# Side-chain chemistry at an antibody interface with an H-NS-like protein

A site built around an exposed turn poses an awkward chemical problem. Its backbone groups need hydrogen-bond partners to replace water, while the neighbouring helices present charged and hydrophobic side chains close together. The site examined here belongs to a DNA-binding protein with an H-NS-like C-terminal domain, from unclassified Alphaproteobacteria, and the binder is an antibody Fv. All structures and binding outcomes described here are computed, not measured.

Target sequence: MASKLPNIDNLSLPDLNELAARVQKAIAARKDEAKAEALNKLKALASAEGFSLDELMGKGPGGRRQRSDKGMKLKAKYVGPNGETYTGRGPTPKWLRTLERRGEKRDKFLVK

Starting design: VH: EVQLVESGGGLVQPGGSLRLSCAASGFTFPVPTMNWVRQAPGKGLEWVANILTQTDVIYYVDSVRGRFTISRDNAKNSLYLQMNSLRAEDTAVYYCARHGPPGPGGGASFIEYWGQGTLVTVSS VL: DIQMTQSPSTLSASVGDRVTITCRASQSDIDNLAWYQQKPRKAPKLLIYKISNLQSGVPSRFSGSGSGTEFTLTISSLQPDDFATYYCQQQDDIPYTFGGGTKVEIK

The two are predicted to dock like this:
Amino acid sequence: MASKLPNIDNLSLPDLNELAARVQKAIAARKDEAKAEALNKLKALASAEGFSLDELMGKGPGGRRQRSDKGMKLKAKYVGPNGETYTGRGPTPKWLRTLERRGEKRDKFLVK
Amino acid sequence: EVQLVESGGGLVQPGGSLRLSCAASGFTFPVPTMNWVRQAPGKGLEWVANILTQTDVIYYVDSVRGRFTISRDNAKNSLYLQMNSLRAEDTAVYYCARHGPPGPGGGASFIEYWGQGTLVTVSS
Amino acid sequence: DIQMTQSPSTLSASVGDRVTITCRASQSDIDNLAWYQQKPRKAPKLLIYKISNLQSGVPSRFSGSGSGTEFTLTISSLQPDDFATYYCQQQDDIPYTFGGGTKVEIK
């Protein structure tokens, strides 16, 4: 069972080295997962602005852009207090559910 | 570059009014949420109000609801806080604050840009 | 309202120390938690957003972690520039409350 962080102040040098190796392995695994998630989020952000990620990274050079409406089909219908977005499709996001539980009507957050 | 400059603070008696201004520049589209955050001398930060710039939806902390009005003027690229019926406990440095861009997948944004603050003192 | 309780309120530390600051929420399911650094007479500066994401330009010695109701900001090796007051803030439900702050002072 993983408690909070273990106390390492009293560990021997060999134990510290073993702990470091195990931590590095766990970090690598989490980095692979985080990288995939981050890449997907970056692609979504680029699409929201009318770009592909490749365009922003210079893989599609020049000012030629894909027409913005192709990546904008899923434009946000609603915008929340912290800039959160929701297309109106799929499960209601937590930020909107929280507001609706307080008695807010979702039409209040419609982007016109 | 995003810049926020507050003005309008000063000394006022209890029951009085002040209007704070925040001149903003360097915005990128879409325009993120704007906030007022205050800090009483020697105390912590307190969120006061926000305005959702795409919908003009506004929220206030309970202690100021009915007395403070947040607004904005797009032509002047400015945010305002009208403060009426001021009380001693409203004494604070008032910060204008703007969120950064939306998070991945349309997630929440967080306050990334702050003005220098303007001091409001409510005292007899 | 969601109350955010920071501990300790004041912390004395030396350059090179590992510093851990705790923020505890009165409700579970906090996802949108941020950490700010503030130096005297200056505006706050965003360090960490959404619990564990390092803001651009913030040194890698800062990290955030936690889930549920308990969240931590860690400075792995305190530097002279890090003597400041630190605040957590939740953005899951209005009002978007800050913690009471933790002042990190030179020992």

Residues are numbered sequentially along each chain, without an antibody numbering scheme, and binder residues are marked heavy or light. In the starting model, both chains surround the turn at target P81 and N82. The second heavy-chain binding loop, CDR-H2, covers target F109, CDR-H3 runs beside target E84 and T85, and light-chain aspartates pair with target K94 and R102. Each design is made from and compared with the reference, the best design so far, which is initially the starting one.

## 1. Heavy T33S and light I94L

With heavy T33S and light I94L, the design ranks about the same as the reference, and neither substitution is kept. Serine preserves the hydrogen bond to the backbone of target P81. Leucine, like isoleucine, rests against target R102 and bonds to it through the main chain. Both exchanges appear to conserve the relevant chemistry, although the pose moves.

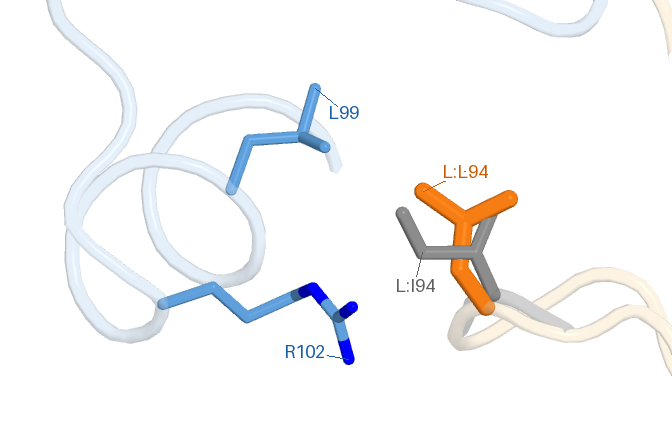
Light I94L near target L99 and R102, with the old binder laid onto the new pose, the old side chain gray, the new one orange and target residues blue. These views use one predicted model apiece and draw its polar contacts as dashes; only those that persist from model to model count as bonds in the text.

## 2. Heavy H99Y and G106N

Combining heavy H99Y and G106N gives a design that ranks worse. In the reference, the histidine lies against target N82 and the glycine forms a backbone hydrogen bond with target T85. The variant has no reliable pose, so crowding by either larger side chain is only a conjecture.

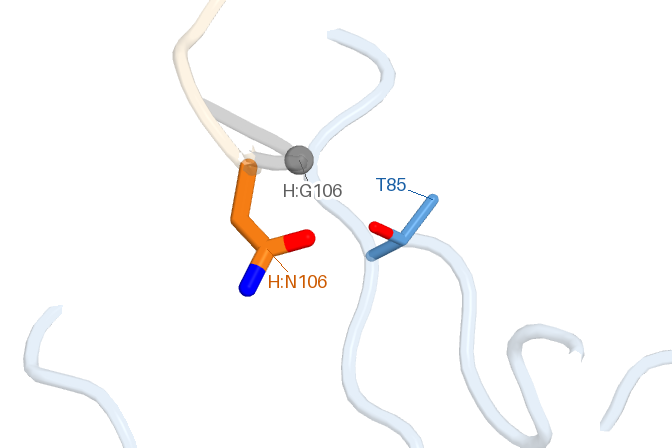
Heavy G106N beside target T85, with the variant laid onto the earlier pose.

## 3. Heavy G106L

Heavy G106L alone ranks worse. The backbone hydrogen bond with target T85 disappears, and leucine finds no lasting contact in exchange. Glycine's small size and conformational freedom probably allow this loop to approach the target strand.

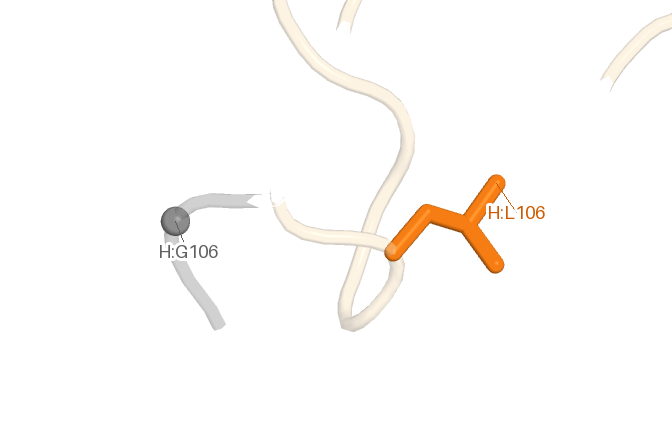
Heavy G106L, with the old binder laid onto the new pose and no target residue close enough to draw.

## 4. Heavy T33L and P102S

The design carrying heavy T33L and P102S ranks worse. Leucine touches target P81 and N82 but cannot reproduce threonine's hydrogen bond to the target backbone. Serine gains a bond to the backbone of target G83, which proline only grazes, while heavy L52 loses target F109. Removing the threonine hydroxyl may outweigh the new bond, though the two effects are not separated.

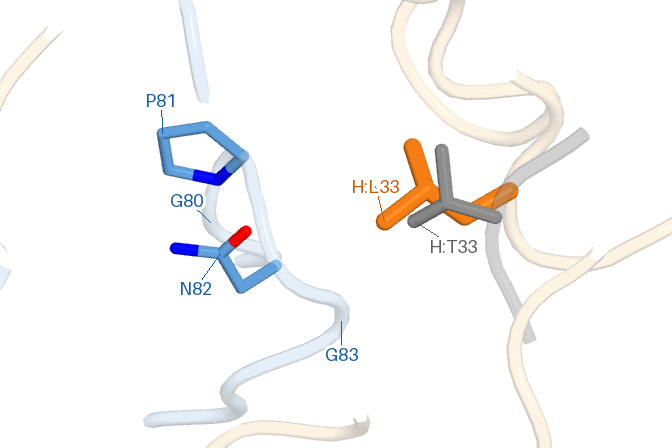
Heavy T33L beside target G80, P81, N82 and G83.

## 5. Heavy T55S and Y59S

Heavy T55S and Y59S together rank worse. Both original residues lean on target F109, and the tyrosine also touches and hydrogen-bonds to target E104. Neither serine holds a contact, and heavy L52 slips off target F109 too. The smaller side chains probably leave this hydrophobic patch poorly covered.

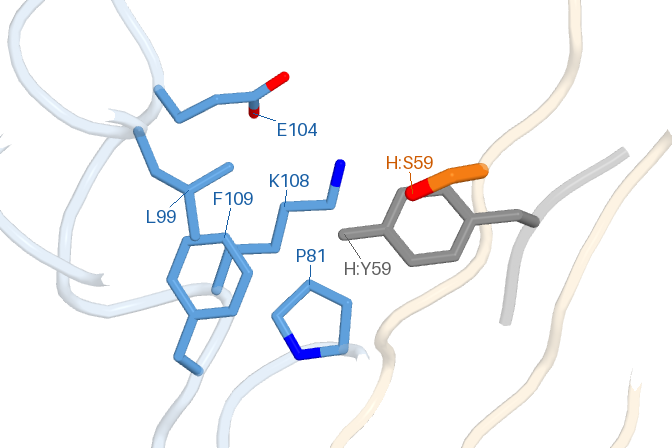
Heavy Y59S with target P81, L99, E104, K108 and F109.

## 6. Heavy F29Y and light D29L

When heavy F29Y accompanies light D29L, the design ranks worse. Heavy position 29 has no persistent target contact in either form. The backbone bond from light D29 to target K94 is lost, along with the salt bridges from light D31 and D92 to that lysine. Disruption of this acidic cluster is a plausible cause, despite new backbone bonds elsewhere, but neither substitution is tested alone.

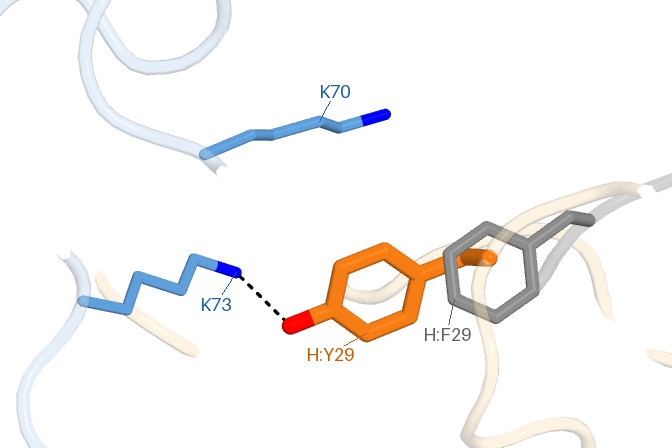
Heavy F29Y with target K70 and K73.

## 7. Heavy S109E

The single substitution heavy S109E ranks worse. The bond between the main chains at target N82 survives, but the additional bond from the serine hydroxyl does not. Glutamate instead lies against target N82 and G83. Its carboxylate cannot donate a hydrogen bond and is costly to remove from water, which may explain why contacts gained elsewhere do not compensate.

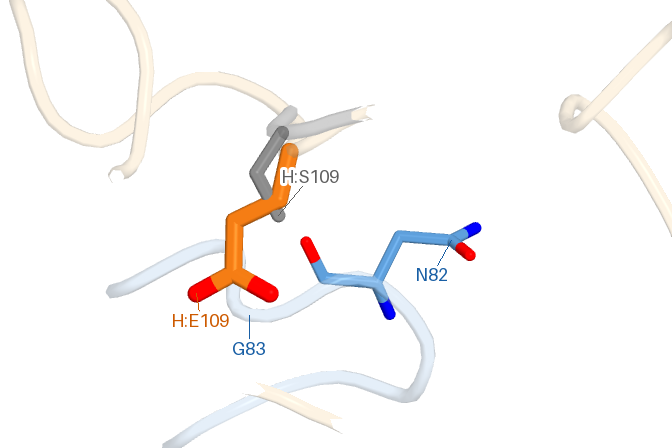
Heavy S109E beside target N82 and G83, with the old binder laid onto the new pose.

## 8. Heavy N50W and Y59H

Heavy N50W paired with Y59H ranks worse than the reference. Tryptophan makes fuller contact with target P81 than asparagine does. Histidine retains the hydrogen bond to target E104 but no longer reaches target F109, and the altered pose brings the light-chain framework against target E37, N40 and K41. Covering the target's aromatic ring may matter more than bonding to its glutamate, although the bulky tryptophan could also be responsible.

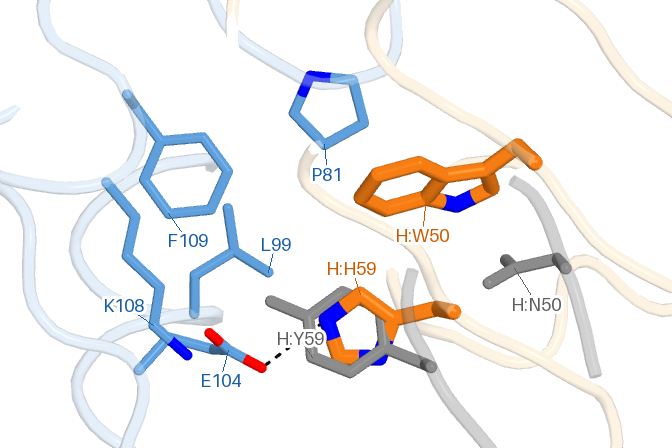
Heavy Y59H and N50W with target P81, L99, E104, K108 and F109.

## 9. Heavy G106H and light D92Y

With heavy G106H and light D92Y, the design ranks far worse. The substitutions replace the glycine that bonds to target T85 and an aspartate that forms a salt bridge with target K94. Both interactions may suffer, but the modelled pose is too uncertain to show this.

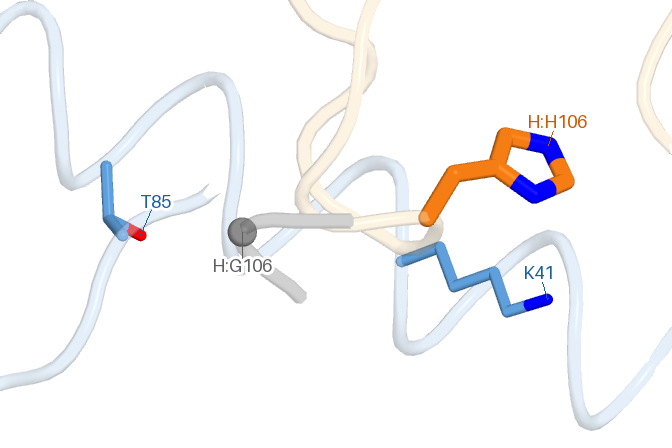
Heavy G106H with target K41 and T85, with the variant laid onto the earlier pose.

## 10. Heavy P102H

Heavy P102H leaves the ranking essentially unchanged and is not carried forward. Where proline only brushes target G83, histidine settles against it and hydrogen-bonds to its backbone. The new bond may do little more than replace one with water.

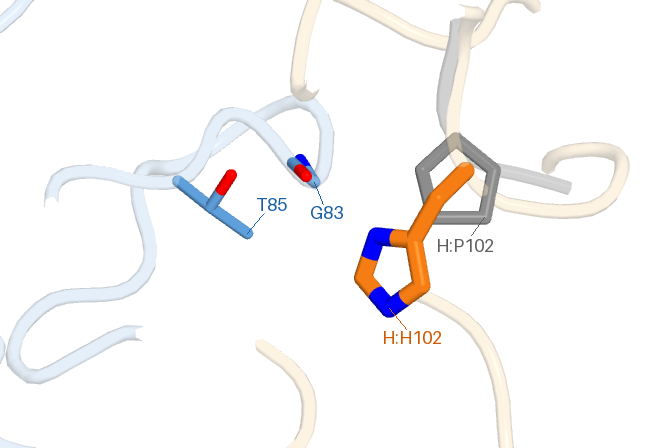
Heavy P102H near target G83 and T85, with the old binder laid onto the new pose.

## 11. Heavy Y59F

Heavy Y59F ranks better and becomes the reference. Removing the hydroxyl gives up the hydrogen bond to target E104, yet the ring stays against target E104 and F109 and now also meets target L99. This part of the site seems to suit a nonpolar aromatic ring. That reading agrees with the serine and histidine designs, both of which lose contact with target F109 at this position.

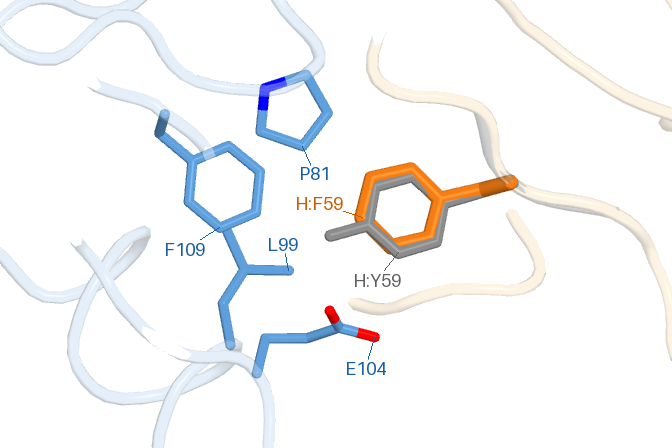
Heavy Y59F among target P81, L99, E104 and F109, with the old binder laid onto the new pose.

## 12. Heavy H99S and light I94Q

Against the new reference, heavy H99S with light I94Q ranks worse. Serine loses histidine's contact with target N82. Glutamine keeps the backbone bond to target R102 but not isoleucine's close fit against it. As the pose adjusts, heavy T33 loses its bond to target P81 and heavy L52 leaves target F109, suggesting that one or both original side chains help seat the wider interface.

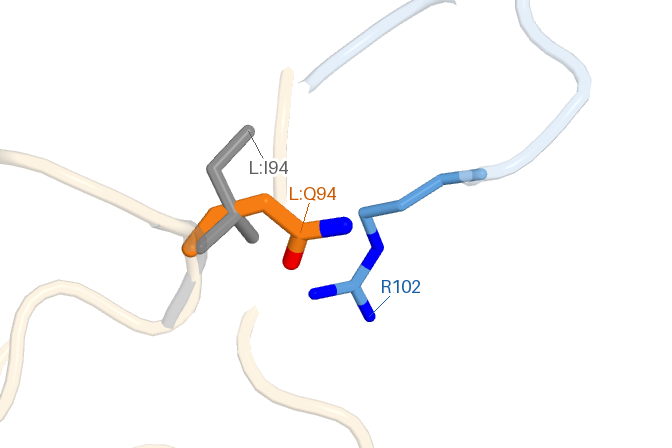
Light I94Q beside target R102, with the old binder laid onto the new pose.

## 13. Heavy Q54N and S109N

Introducing heavy Q54N and S109N yields a design that ranks worse. Heavy N54 still touches target V79, whereas heavy N109 keeps only the main-chain bond to target N82. As with glutamate at this position, the serine's side-chain bond is missing, which suggests that a short hydroxyl fits the turn particularly well. A contribution from heavy Q54N cannot be excluded.

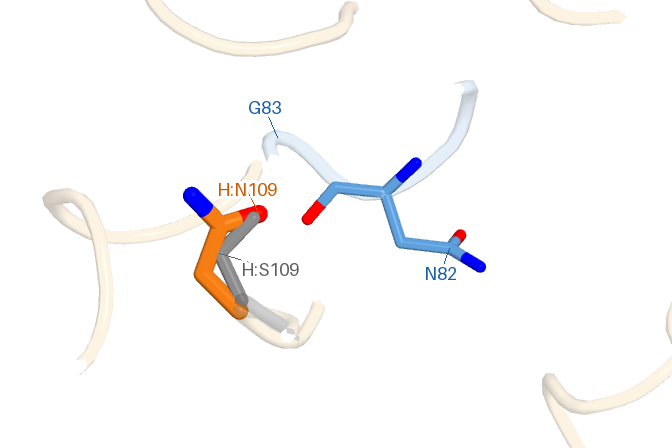
Heavy S109N beside target N82 and G83, with the old binder laid onto the new pose.

## 14. Heavy L52I and G105S

The design with heavy L52I and G105S ranks better, and both substitutions join heavy Y59F in the reference. Isoleucine covers target G80, P81 and F109 just as leucine does, and heavy position 105 has no stable target contact before or after. The pose changes so that heavy T33 rests on target P81 and light Y96 on target N82. Either the branched isoleucine or a less flexible CDR-H3 could improve the fit, and the contacts do not distinguish them.

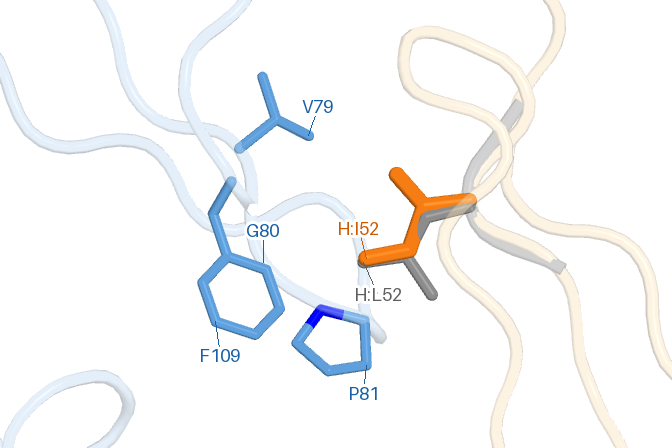
Heavy L52I with target V79, G80, P81 and F109, with the old binder laid onto the new pose.

## 15. Heavy F59L and light D92A

Together, heavy F59L and light D92A rank far worse. The phenylalanine in the reference spans target P81, L99, E104 and F109, of which leucine retains only the proline. Alanine gives up the salt bridge to target K94 and scarcely reaches target T98. Hydrophobicity without a broad ring may be insufficient at heavy position 59, though the lost charge could account for some or much of the decline.

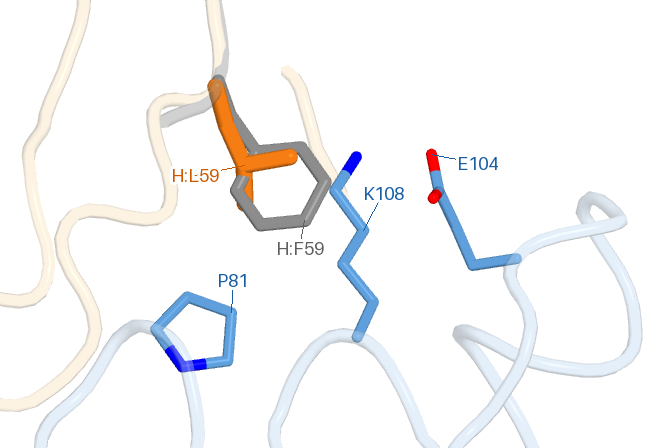
Heavy F59L with target P81, E104 and K108, with the old binder laid onto the new pose.

## 16. Light Y96W

Light Y96W ranks about level with the reference, which stays as it is. Tryptophan lies against target P81 and N82, as tyrosine does. The larger ring gains no new partner, and either aromatic residue appears adequate here.

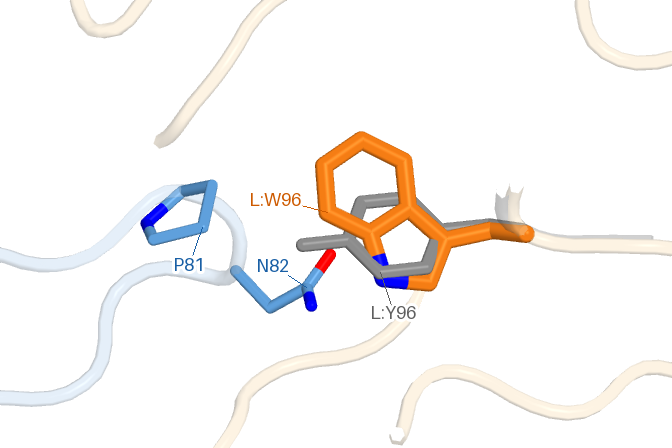
Light Y96W beside target P81 and N82, with the old binder laid onto the new pose.

## 17. Heavy M34E and light Y96W

Heavy M34E combined with light Y96W ranks better, and both are kept. Tryptophan again touches target P81 and N82, while neither methionine nor glutamate engages the target consistently. In the shifted pose, heavy H99 hydrogen-bonds to target N82, heavy P32 meets target G83 and light I94 meets target P81. Heavy T33 and F59 cease to pack against target P81, and heavy Q54 leaves target V79.

Because light Y96W alone changes little, the gain appears to require heavy M34E, by itself or in concert with the tryptophan. Its effect is presumably indirect, and the contacts do not reveal the mechanism.

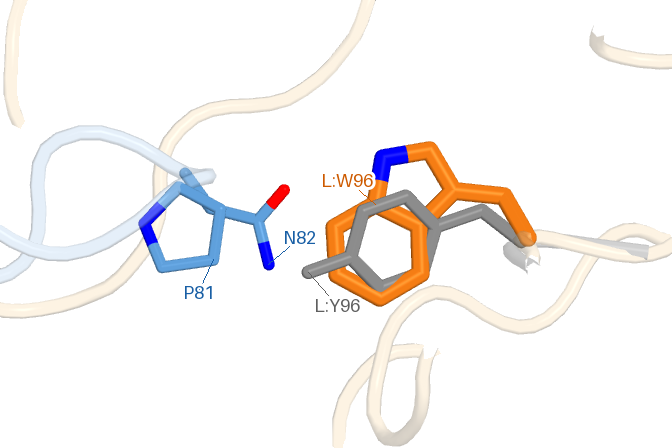
Light Y96W with target P81 and N82, with the old binder laid onto the new pose.

## The resulting design and the preferences of the site

The best design overall is design 17, which carries heavy M34E, L52I, Y59F and G105S with light Y96W. It ranks far better than the starting design, and its interface is predicted with moderate confidence.

Final design: VH: EVQLVESGGGLVQPGGSLRLSCAASGFTFPVPTENWVRQAPGKGLEWVANIITQTDVIFYVDSVRGRFTISRDNAKNSLYLQMNSLRAEDTAVYYCARHGPPGPSGGASFIEYWGQGTLVTVSS VL: DIQMTQSPSTLSASVGDRVTITCRASQSDIDNLAWYQQKPRKAPKLLIYKISNLQSGVPSRFSGSGSGTEFTLTISSLQPDDFATYYCQQQDDIPWTFGGGTKVEIK

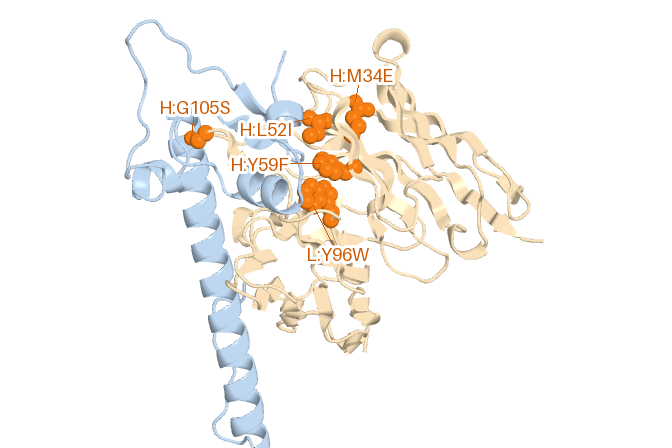
The whole final complex, with the target pale blue, the binder pale orange and side chains that differ from the start as orange spheres.

Along target P81 to T85, the predictions favor small residues that hydrogen-bond to the backbone: threonine or serine at heavy 33, serine at heavy 109 and glycine at heavy 106. Heavy H99, light Q91 and an aromatic residue at light 96 complete the enclosure of target N82. Over target L99 and F109, they favor phenylalanine at heavy 59, with heavy I52, T55 and V57 helping to cover the target's ring. Near target K94, they favor an acidic light-chain surface. Light D29 and D31 make the final salt bridges, and light D92, which makes one in earlier models, is replaced only in paired designs that rank far worse. Isoleucine or leucine at light 94 suits target R102.

The same predictions argue against enlarging heavy 106, removing the hydroxyls at heavy 33 and 109, putting a side chain smaller than phenylalanine at heavy 59, or neutralizing the aspartates near target K94, although several of these lessons rest on paired substitutions. An extra hydrogen bond does not by itself improve predicted binding, and residues outside the contact surface deserve attention because they may alter how the loops meet the turn.